# Substitutions in a minibinder against a bacterial PEGA domain-containing protein

Target, a bacterial PEGA domain-containing protein (possibly one domain of it): MSGSYLSTSNPYFNDRYSFNTTISNLNSNYLPYGYGNGSITVWTNCGTDGNIKVYLNGTYIGKLTKYFINGIPNCGELGTLSVNKPEGIYKIEAKGNEYSWSGNIKISRDRCLIQGLQK

Starting minibinder, 64 residues: VPPPPGEYPMPGTFDLPKSEAGKIMREHREWLKENPELIEKYKGSSSYQAILFSIFLEERKARQ

This is the structural model for those sequences.
């Protein structure tokens, strides 16, 4: 079910049901070494390159099946890929059918990093 | 017109306090309604949403 819907041109949010990415933010586990958790919200404006698979430090964290064309989404908004992670620096990679994105990001305790994959 | 295939850098990374992100985003959406000329000016850029949010955040910071 998660991720099976395509985004519409709705500027606020597509009306398809939330997919698997929102569940990963429910973990309340904190690292035993005093690390704090932050979050990242990944989104795209690209509706023409299929589902976009997203990886942090080489580990698959989910896919984008929706897109936004009229503004950036809020943290955790439906249609984004939103996950909690221990604070730290991560290499993010994302791959659609023809396009890819990469870079380094910093996830910080009690903050939300909004990261666009834009064309 | 989509950009050419290949690997793209990721401009427009925004780091917001979780406790304030909703408020900031609501303010941004109202700001967009008040600034249609900026939307039109940047709409041709592949990163226009990030550009507009950057401008908004700078203005917000200056206003306190």
């Amino acid at each position: 079910m998660s991720g099976s819907y395509l985004s519409t041109s709705n500027p606020y949010f597509n009306d398809r049901y939330s997919f698997n990415t929102t569940i990963s933010n429910l973990n309340s586990n904190y690292l035993p070494y005093g690390y704090g958790n932050g979050s990242i919200t990944v989104w795209t404006n690209c509706g023409t390159d299929g589902n976009i698979k997203v990886y942090l430090n080489g580990t698959y964290i989910g896919k984008l099946t929706k897109y936004f064309i009229n503004g950036i989404p809020n943290c955790g908004e439906l249609g984004t890929l939103s996950v909690n992670k221990p604070e730290g620096i991560y290499k993010i990679e994302a791959k659609g059918n023809e396009y890819s994105w990469s870079g380094n990001i910093k996830i910080s305790r009690d903050r939300c990093l909004i990261q666009g994959l834009q064309k | 017109v989509p950009p050419p295939p290949g690997e793209y850098p990721m401009p427009g990374t925004f780091d917001l306090p979780k406790s304030e992100a909703g408020k900031i985003m609501r303010e941004h959406r109202e700001w967009l309604k008040e600034n249609p000329e900026l939307i039109e000016k940047y709409k041709g850029s592949s990163s226009y949403q990030a550009i507009l949010f950057s401008i908004f955040l700078e203005e917000r910071k200056a206003r306190q």

The site comprised target strands around Ser100–Gly103 and Arg111–Leu117, together with neighboring loops, including Phe68–Glu77. The binder laid an extended loop and a short strand along the target strands, while its first and third helices met the loops.

All structures and outcomes here came from computational predictions of the interface, not from measurements. Each trial modified the baseline, the best design up to that point, and was compared with it.

## 1. p.Ser46Arg + p.Gln49Leu

Binder loop residue Ser46 lay against target Lys119 and hydrogen-bonded through its backbone to target Asn45. Gln49, in the binder's third helix, touched target Trp43 and Gly71 and hydrogen-bonded to the target's Phe68 backbone.

Incorporating both substitutions was predicted to boost affinity, and the variant became the baseline. Arg46 kept the Lys119 contact, while Leu49 nestled against target Trp43, Ile69, Asn70 and Gly71. Leucine plausibly suited this partly nonpolar patch, but neither substitution was tested alone.

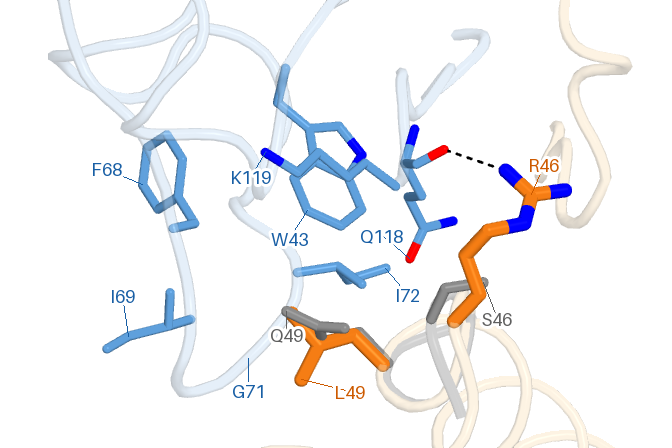
Close-up of p.Ser46Arg + p.Gln49Leu near target Trp43, Ile69 and Lys119, with old side chains gray, new ones orange and target residues blue. Only one of the repeated predictions is pictured each time, with dashes for its possible hydrogen bonds; a bond that most other predictions lack is treated as absent in the text.

## 2. p.Glu7Lys + p.Pro17Ala

Binder loop residue Glu7 hydrogen-bonded to target Ser100 and Ser102, and Pro17, on the binder's strand, rested against target Arg111.

The variant's predicted affinity sank far below the baseline. It could not be placed reliably on the target. Either the charge reversal or the loss of proline's rigidity may have been responsible.

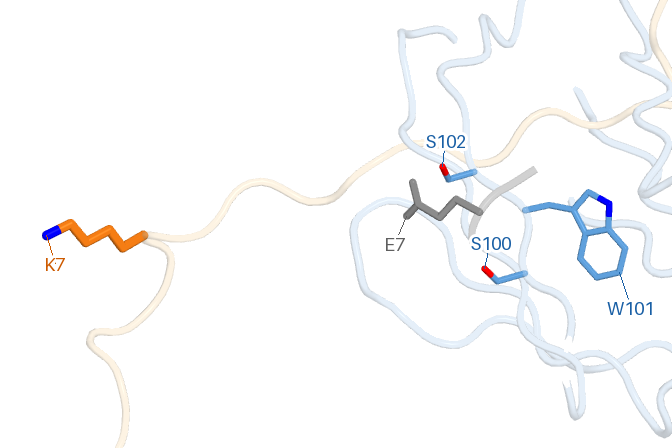
p.Glu7Lys, overlaid on the baseline pose, near target Ser100, Trp101 and Ser102.

## 3. p.Pro11Asp

Binder loop residue Pro11 only grazed target Gln115 and Gln118.

The predicted outcome of p.Pro11Asp was a gain in binding, and it was carried forward. Asp11 hydrogen-bonded to target Gln118 through both backbone and side chain. Proline has neither a backbone NH nor a polar side chain, so the new residue probably complemented the glutamine better.

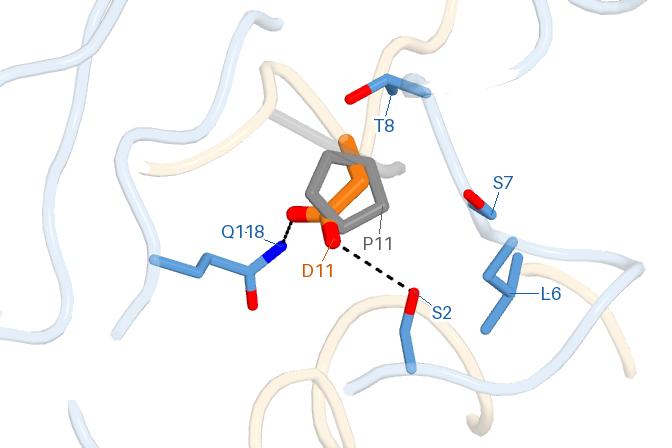
p.Pro11Asp near target Gln118, with the old binder overlaid on the new pose.

## 4. p.Asp15Trp

Asp15, on the binder's strand, formed a salt bridge and a backbone hydrogen bond with target Arg111 and touched target Leu113.

Incorporating p.Asp15Trp was predicted to reduce affinity, so the baseline stood. Trp15 kept Leu113 and reached target Lys106, but both it and binder Pro17 lost contact with Arg111. The added bulk apparently could not compensate for the missing charge pair.

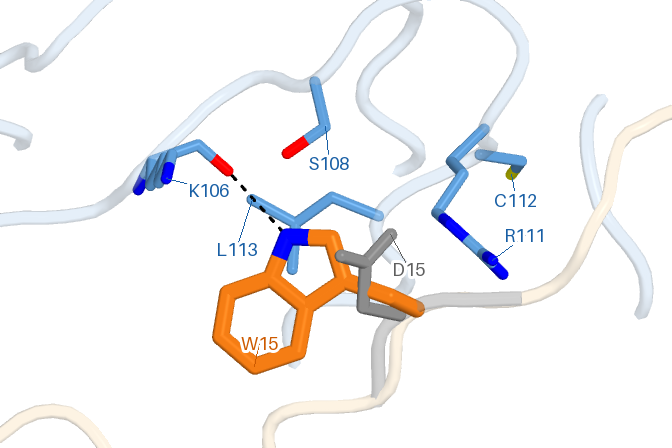
p.Asp15Trp among target Lys106, Arg111 and Leu113.

## 5. p.Phe14Leu

Phe14, on the binder's strand, pressed against target Ile72 and paired its backbone with that of target Ile114.

The p.Phe14Leu variant's computed affinity fell far below the baseline, and it was dropped. Leu14 kept both interactions, but nearby contacts rearranged: binder Met25 left target Pro73, and binder Arg29 lost its hydrogen bond to the Ile72 backbone. The smaller side chain may have supported this target loop less well than a ring.

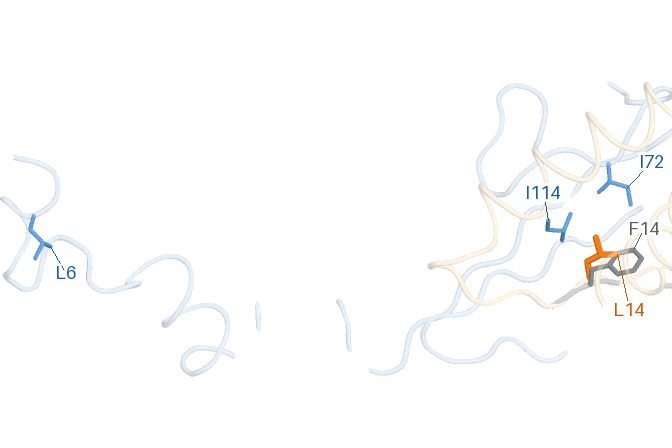
p.Phe14Leu near target Ile72 and Ile114.

## 6. p.Tyr8Met

Binder loop residue Tyr8 lay against target Tyr99, Trp101 and Lys119, with its backbone hydrogen-bonded to that of target Ser100.

The modelled outcome of p.Tyr8Met was a gain in binding, making this the new baseline. Met8 kept the same partners, and binder Met25 lost target Pro73, so the contacts did not explain the gain. Flexible methionine may simply have fitted the aromatic surface more comfortably.

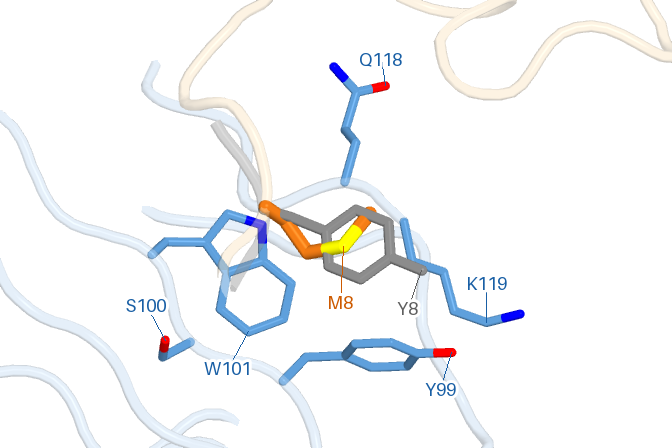
p.Tyr8Met near target Tyr99, Trp101 and Lys119, with the old binder overlaid on the new pose.

## 7. p.Phe14Val + p.Asp15Asn

In the binder's strand, Phe14 contacted target Ile72 and Ile114, and Asp15 held the salt bridge to target Arg111.

Incorporating the pair was predicted to reduce affinity sharply, and it was discarded. Val14 touched Ile114 but no longer reached Ile72. Neutral Asn15 still hydrogen-bonded to Arg111, without a salt bridge. Either loss could have contributed.

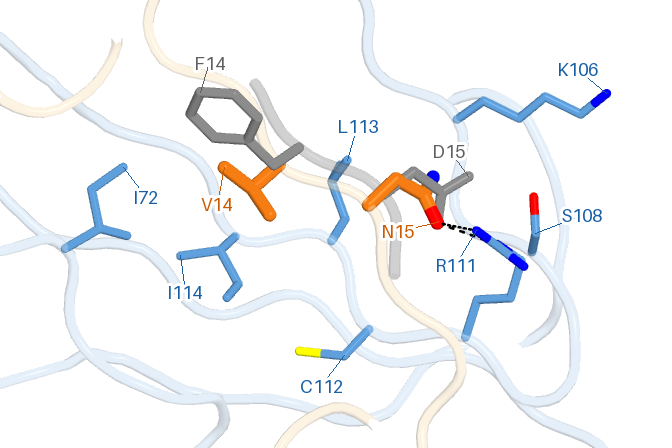
p.Phe14Val + p.Asp15Asn near target Ile72, Arg111 and Ile114.

## 8. p.Phe14His + p.Arg29Val

Binder Phe14 rested on target Ile72, while Arg29, in the binder's first helix, formed a salt bridge with target Glu77.

The variant's expected affinity dropped far below the baseline. The pose shifted, and neither new residue stayed in contact with the target. A more polar ring and a missing positive charge were both plausible causes.

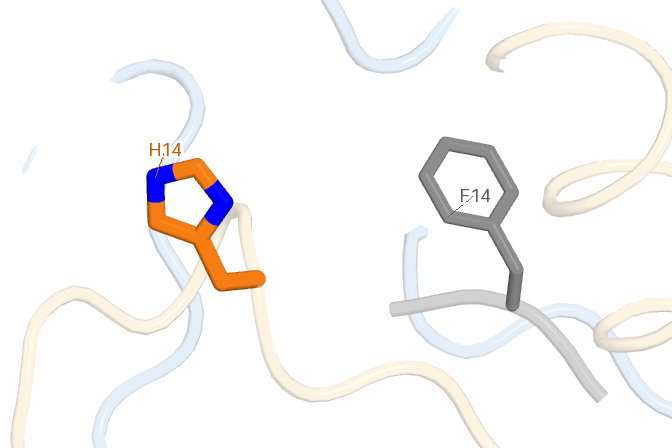
p.Phe14His, with the old binder overlaid on the new pose and no target residue near enough to draw.

## 9. p.Met10Phe

Binder loop residue Met10 lay across target Ile92, Trp101, Ser102 and Gln115.

The predicted outcome of p.Met10Phe was no real change in binding, and Met10 was retained. Phe10 gave up Trp101 but reached target Gly103 and Ile105, suggesting that this surface accommodated either large nonpolar side chain.

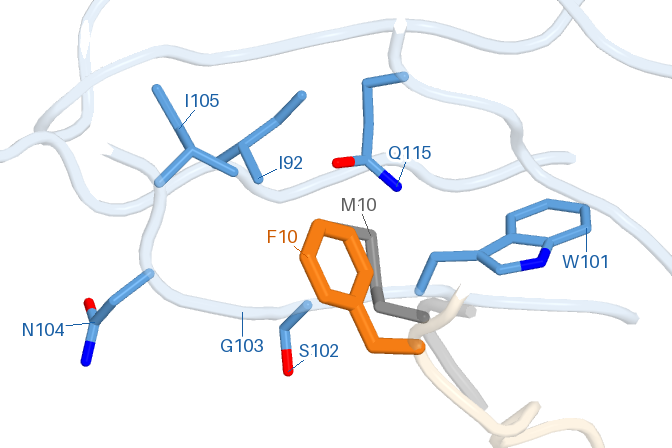
p.Met10Phe among target Ile92, Trp101, Gly103 and Ile105.

## 10. p.Glu30Asp + p.Ser47Thr

Glu30, in the binder's first helix, had no consistent target partner, and binder loop residue Ser47 just brushed target Gln118.

Incorporating both was predicted to reduce affinity greatly, leaving the baseline unchanged. No dependable pose emerged, which the original contacts did not explain. Aspartate's lower helix propensity or threonine's branching might have disturbed the binder's own shape.

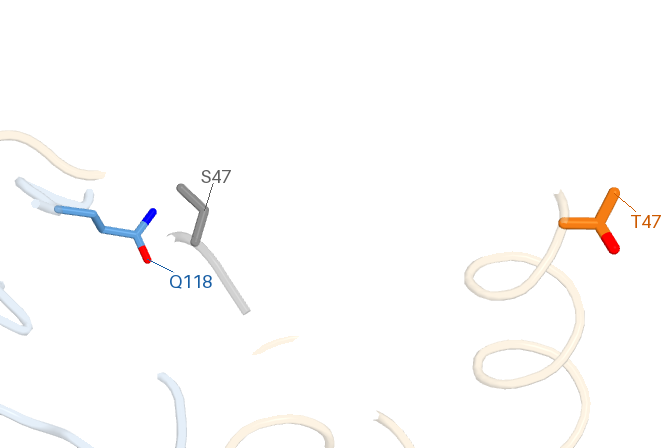
p.Ser47Thr, overlaid on the baseline pose, near target Gln118.

## 11. p.Gly22Ala

Gly22, in the binder's first helix, made only glancing contact with target Asn74.

The p.Gly22Ala variant's predicted affinity stayed about level with the baseline, and it was not adopted. Ala22 was equally peripheral, so its methyl group apparently added little to the interface.

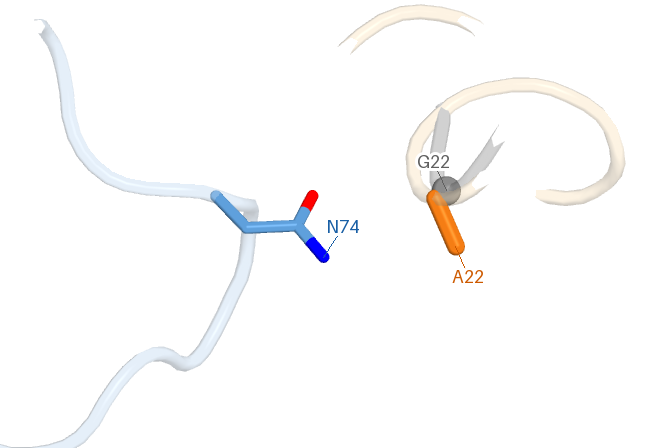
p.Gly22Ala beside target Asn74.

## 12. p.Phe14Tyr + p.Arg29Glu

Binder Phe14 contacted target Ile72 and Ile114, and binder Arg29 paired with target Glu77.

The computed outcome was a large loss of binding, and the pair was rejected. The complex had no reliable pose. Glu29 could have repelled Glu77, and tyrosine's hydroxyl could have suited the nonpolar surroundings poorly, but these effects were not separated.

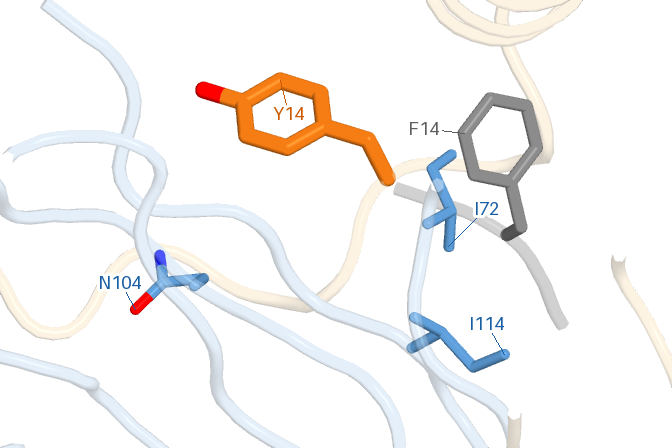
p.Phe14Tyr, overlaid on the baseline pose, near target Ile72, Asn104 and Ile114.

## 13. p.Phe14Ile + p.Phe53Leu

Phe14 on the binder's strand and Phe53 in its third helix both leaned on target Ile72.

Incorporating these substitutions was predicted to reduce affinity substantially, so both phenylalanines stayed. Ile14 kept its backbone pairing with target Ile114 but lost Ile72, which Leu53 still touched. Removing both rings probably left Ile72 less well enclosed, although the share of each was unknown.

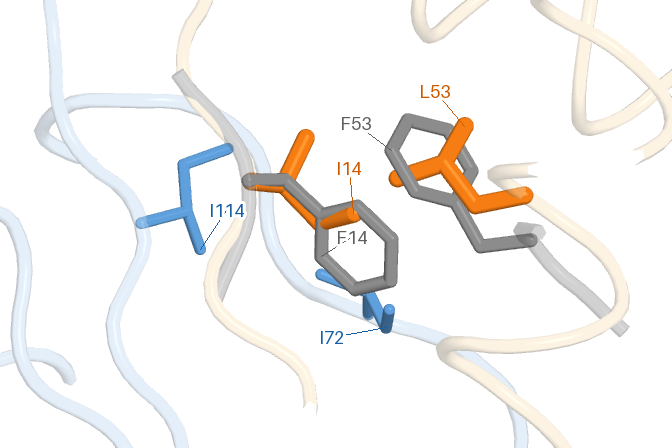
p.Phe14Ile + p.Phe53Leu near target Ile72 and Ile114.

## 14. p.Ala50Val

Ala50, in the binder's third helix, skimmed target Ile72 and Gln118.

The p.Ala50Val variant's modelled affinity remained close to the baseline, which was kept. Val50 also grazed target Trp43, but all its contacts remained light, probably too light to matter.

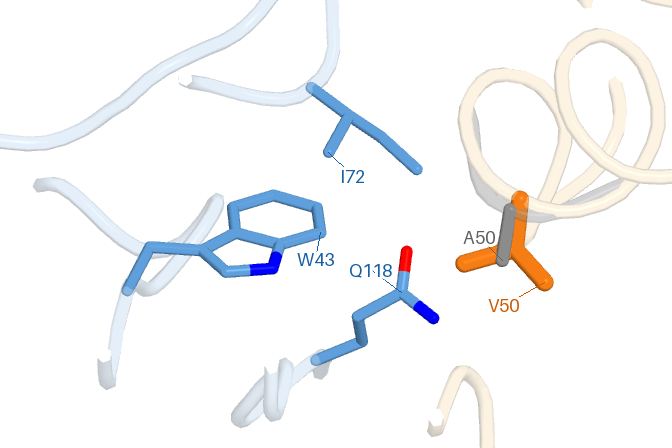
p.Ala50Val near target Trp43, Ile72 and Gln118.

## 15. p.Lys18Arg

Lys18, in the binder's first helix, lay against target Asp110 and Arg111 and paired its backbone with that of Asp110.

The expected outcome of p.Lys18Arg was no real change in binding, and Lys18 remained. Arg18 exchanged packing against Asp110 for a hydrogen bond to target Ser39. The preserved backbone pairing and positive charge may explain the tolerance.

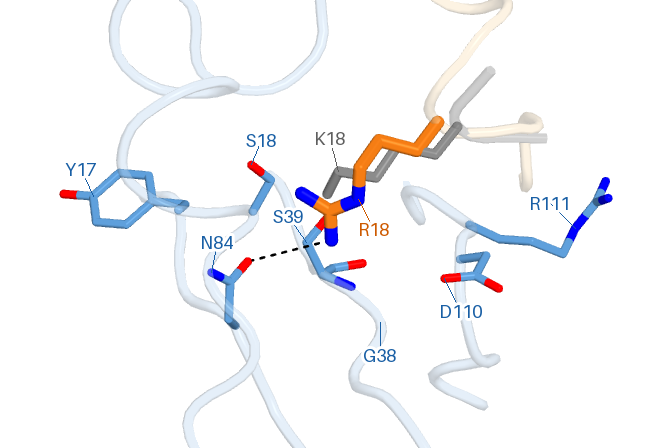
p.Lys18Arg near target Ser39, Asp110 and Arg111.

## 16. p.Asp11Glu

Binder loop residue Asp11 hydrogen-bonded through its side chain to target Gln118.

Incorporating p.Asp11Glu was predicted to leave affinity essentially unaltered, so it was not kept. Glu11 bonded to Gln118 through its backbone instead, suggesting that either acidic residue could engage this partner.

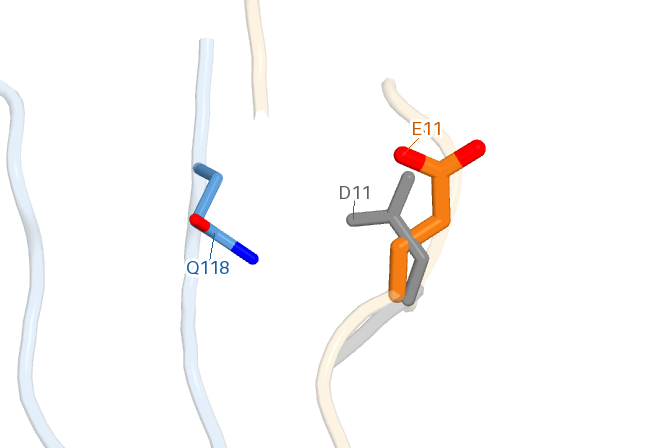
p.Asp11Glu beside target Gln118.

## 17. p.Phe14Met

Binder Phe14 set its ring against target Ile72 and its backbone against target Ile114.

The p.Phe14Met variant's predicted affinity sank far below the baseline, and it was set aside. Met14 preserved both interactions, though binder Leu49 lost target Asn70. As with leucine at position 14, the contacts did not account for so large a drop, hinting that the ring's shape mattered beyond hydrophobicity.

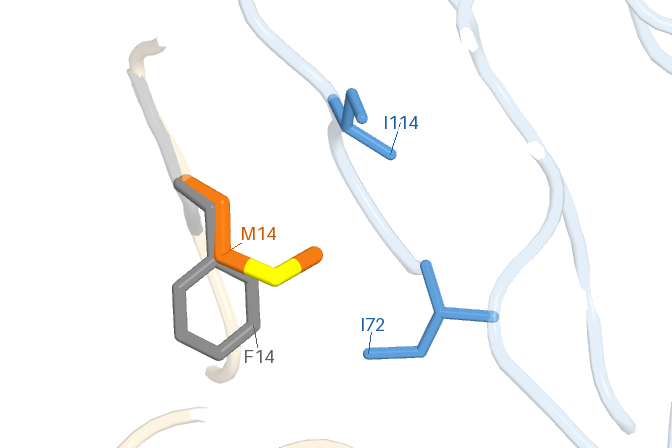
p.Phe14Met near target Ile72 and Ile114.

## 18. p.Met25Leu

Met25, in the binder's first helix, rested against target Asn74.

The predicted outcome of p.Met25Leu was a large loss of binding, and Met25 was retained. The variant yielded no trustworthy pose. Branched leucine may have fitted poorly where a slender methionine lay along the target loop.

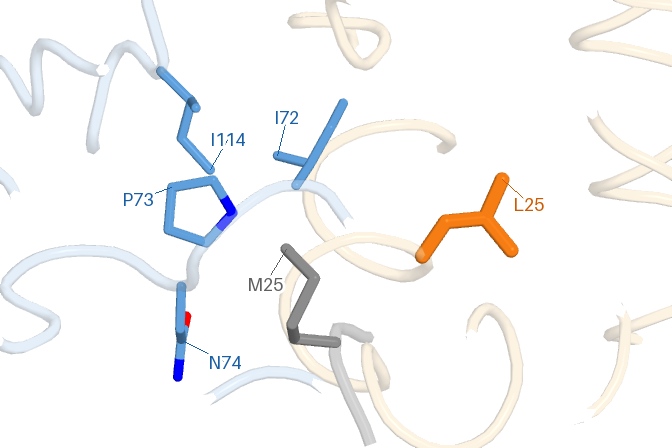
p.Met25Leu, overlaid on the baseline pose, near target Ile72, Pro73 and Asn74.

## The best design

The best design carried p.Tyr8Met + p.Pro11Asp + p.Ser46Arg + p.Gln49Leu. It had a confidently modelled interface and was predicted to bind far better than the starting design.

Final sequence: VPPPPGEMPMDGTFDLPKSEAGKIMREHREWLKENPELIEKYKGSRSYLAILFSIFLEERKARQ

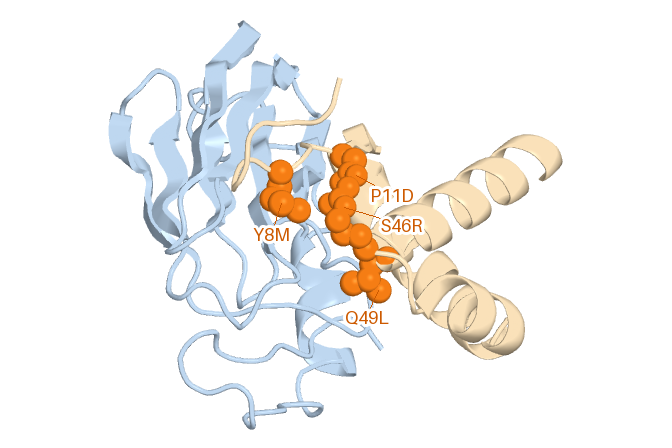
The whole final complex, with the target pale blue, the binder pale orange and side chains that differ from the start as orange spheres.

## What the target wants from a binder

The predictions favored an extended binder segment whose Gly6, Met8, Gly12, Phe14, Leu16 and Lys18 backbones paired with target Ser100, Gly116, Ile114, Cys112 and Asp110. Among side chains, they most consistently favored binder Phe14 against target Ile72. Every replacement fared far worse, although only leucine and methionine were tested alone.

Elsewhere on the binder, they favored methionine over tyrosine at 8, methionine or phenylalanine at 10, and methionine over leucine at 25. Polar positions were best served by an acidic residue at 11 for target Gln118, aspartate at 15 for target Arg111, and lysine or arginine at 18. Binder Arg46 and Leu49 were supported only as a pair. Binder Arg29, opposite target Glu77, and Phe53, against target Ile72, appeared worth keeping, though neither was changed in isolation.

The predictions argued against exchanging the ring at binder position 14 for an aliphatic chain, or the charge at 15 for bulk. They also disfavored p.Glu7Lys + p.Pro17Ala and p.Glu30Asp + p.Ser47Thr, the latter showing that conservative changes away from the main contacts were not necessarily harmless. Slightly larger side chains at binder positions 22 and 50 offered no predicted benefit.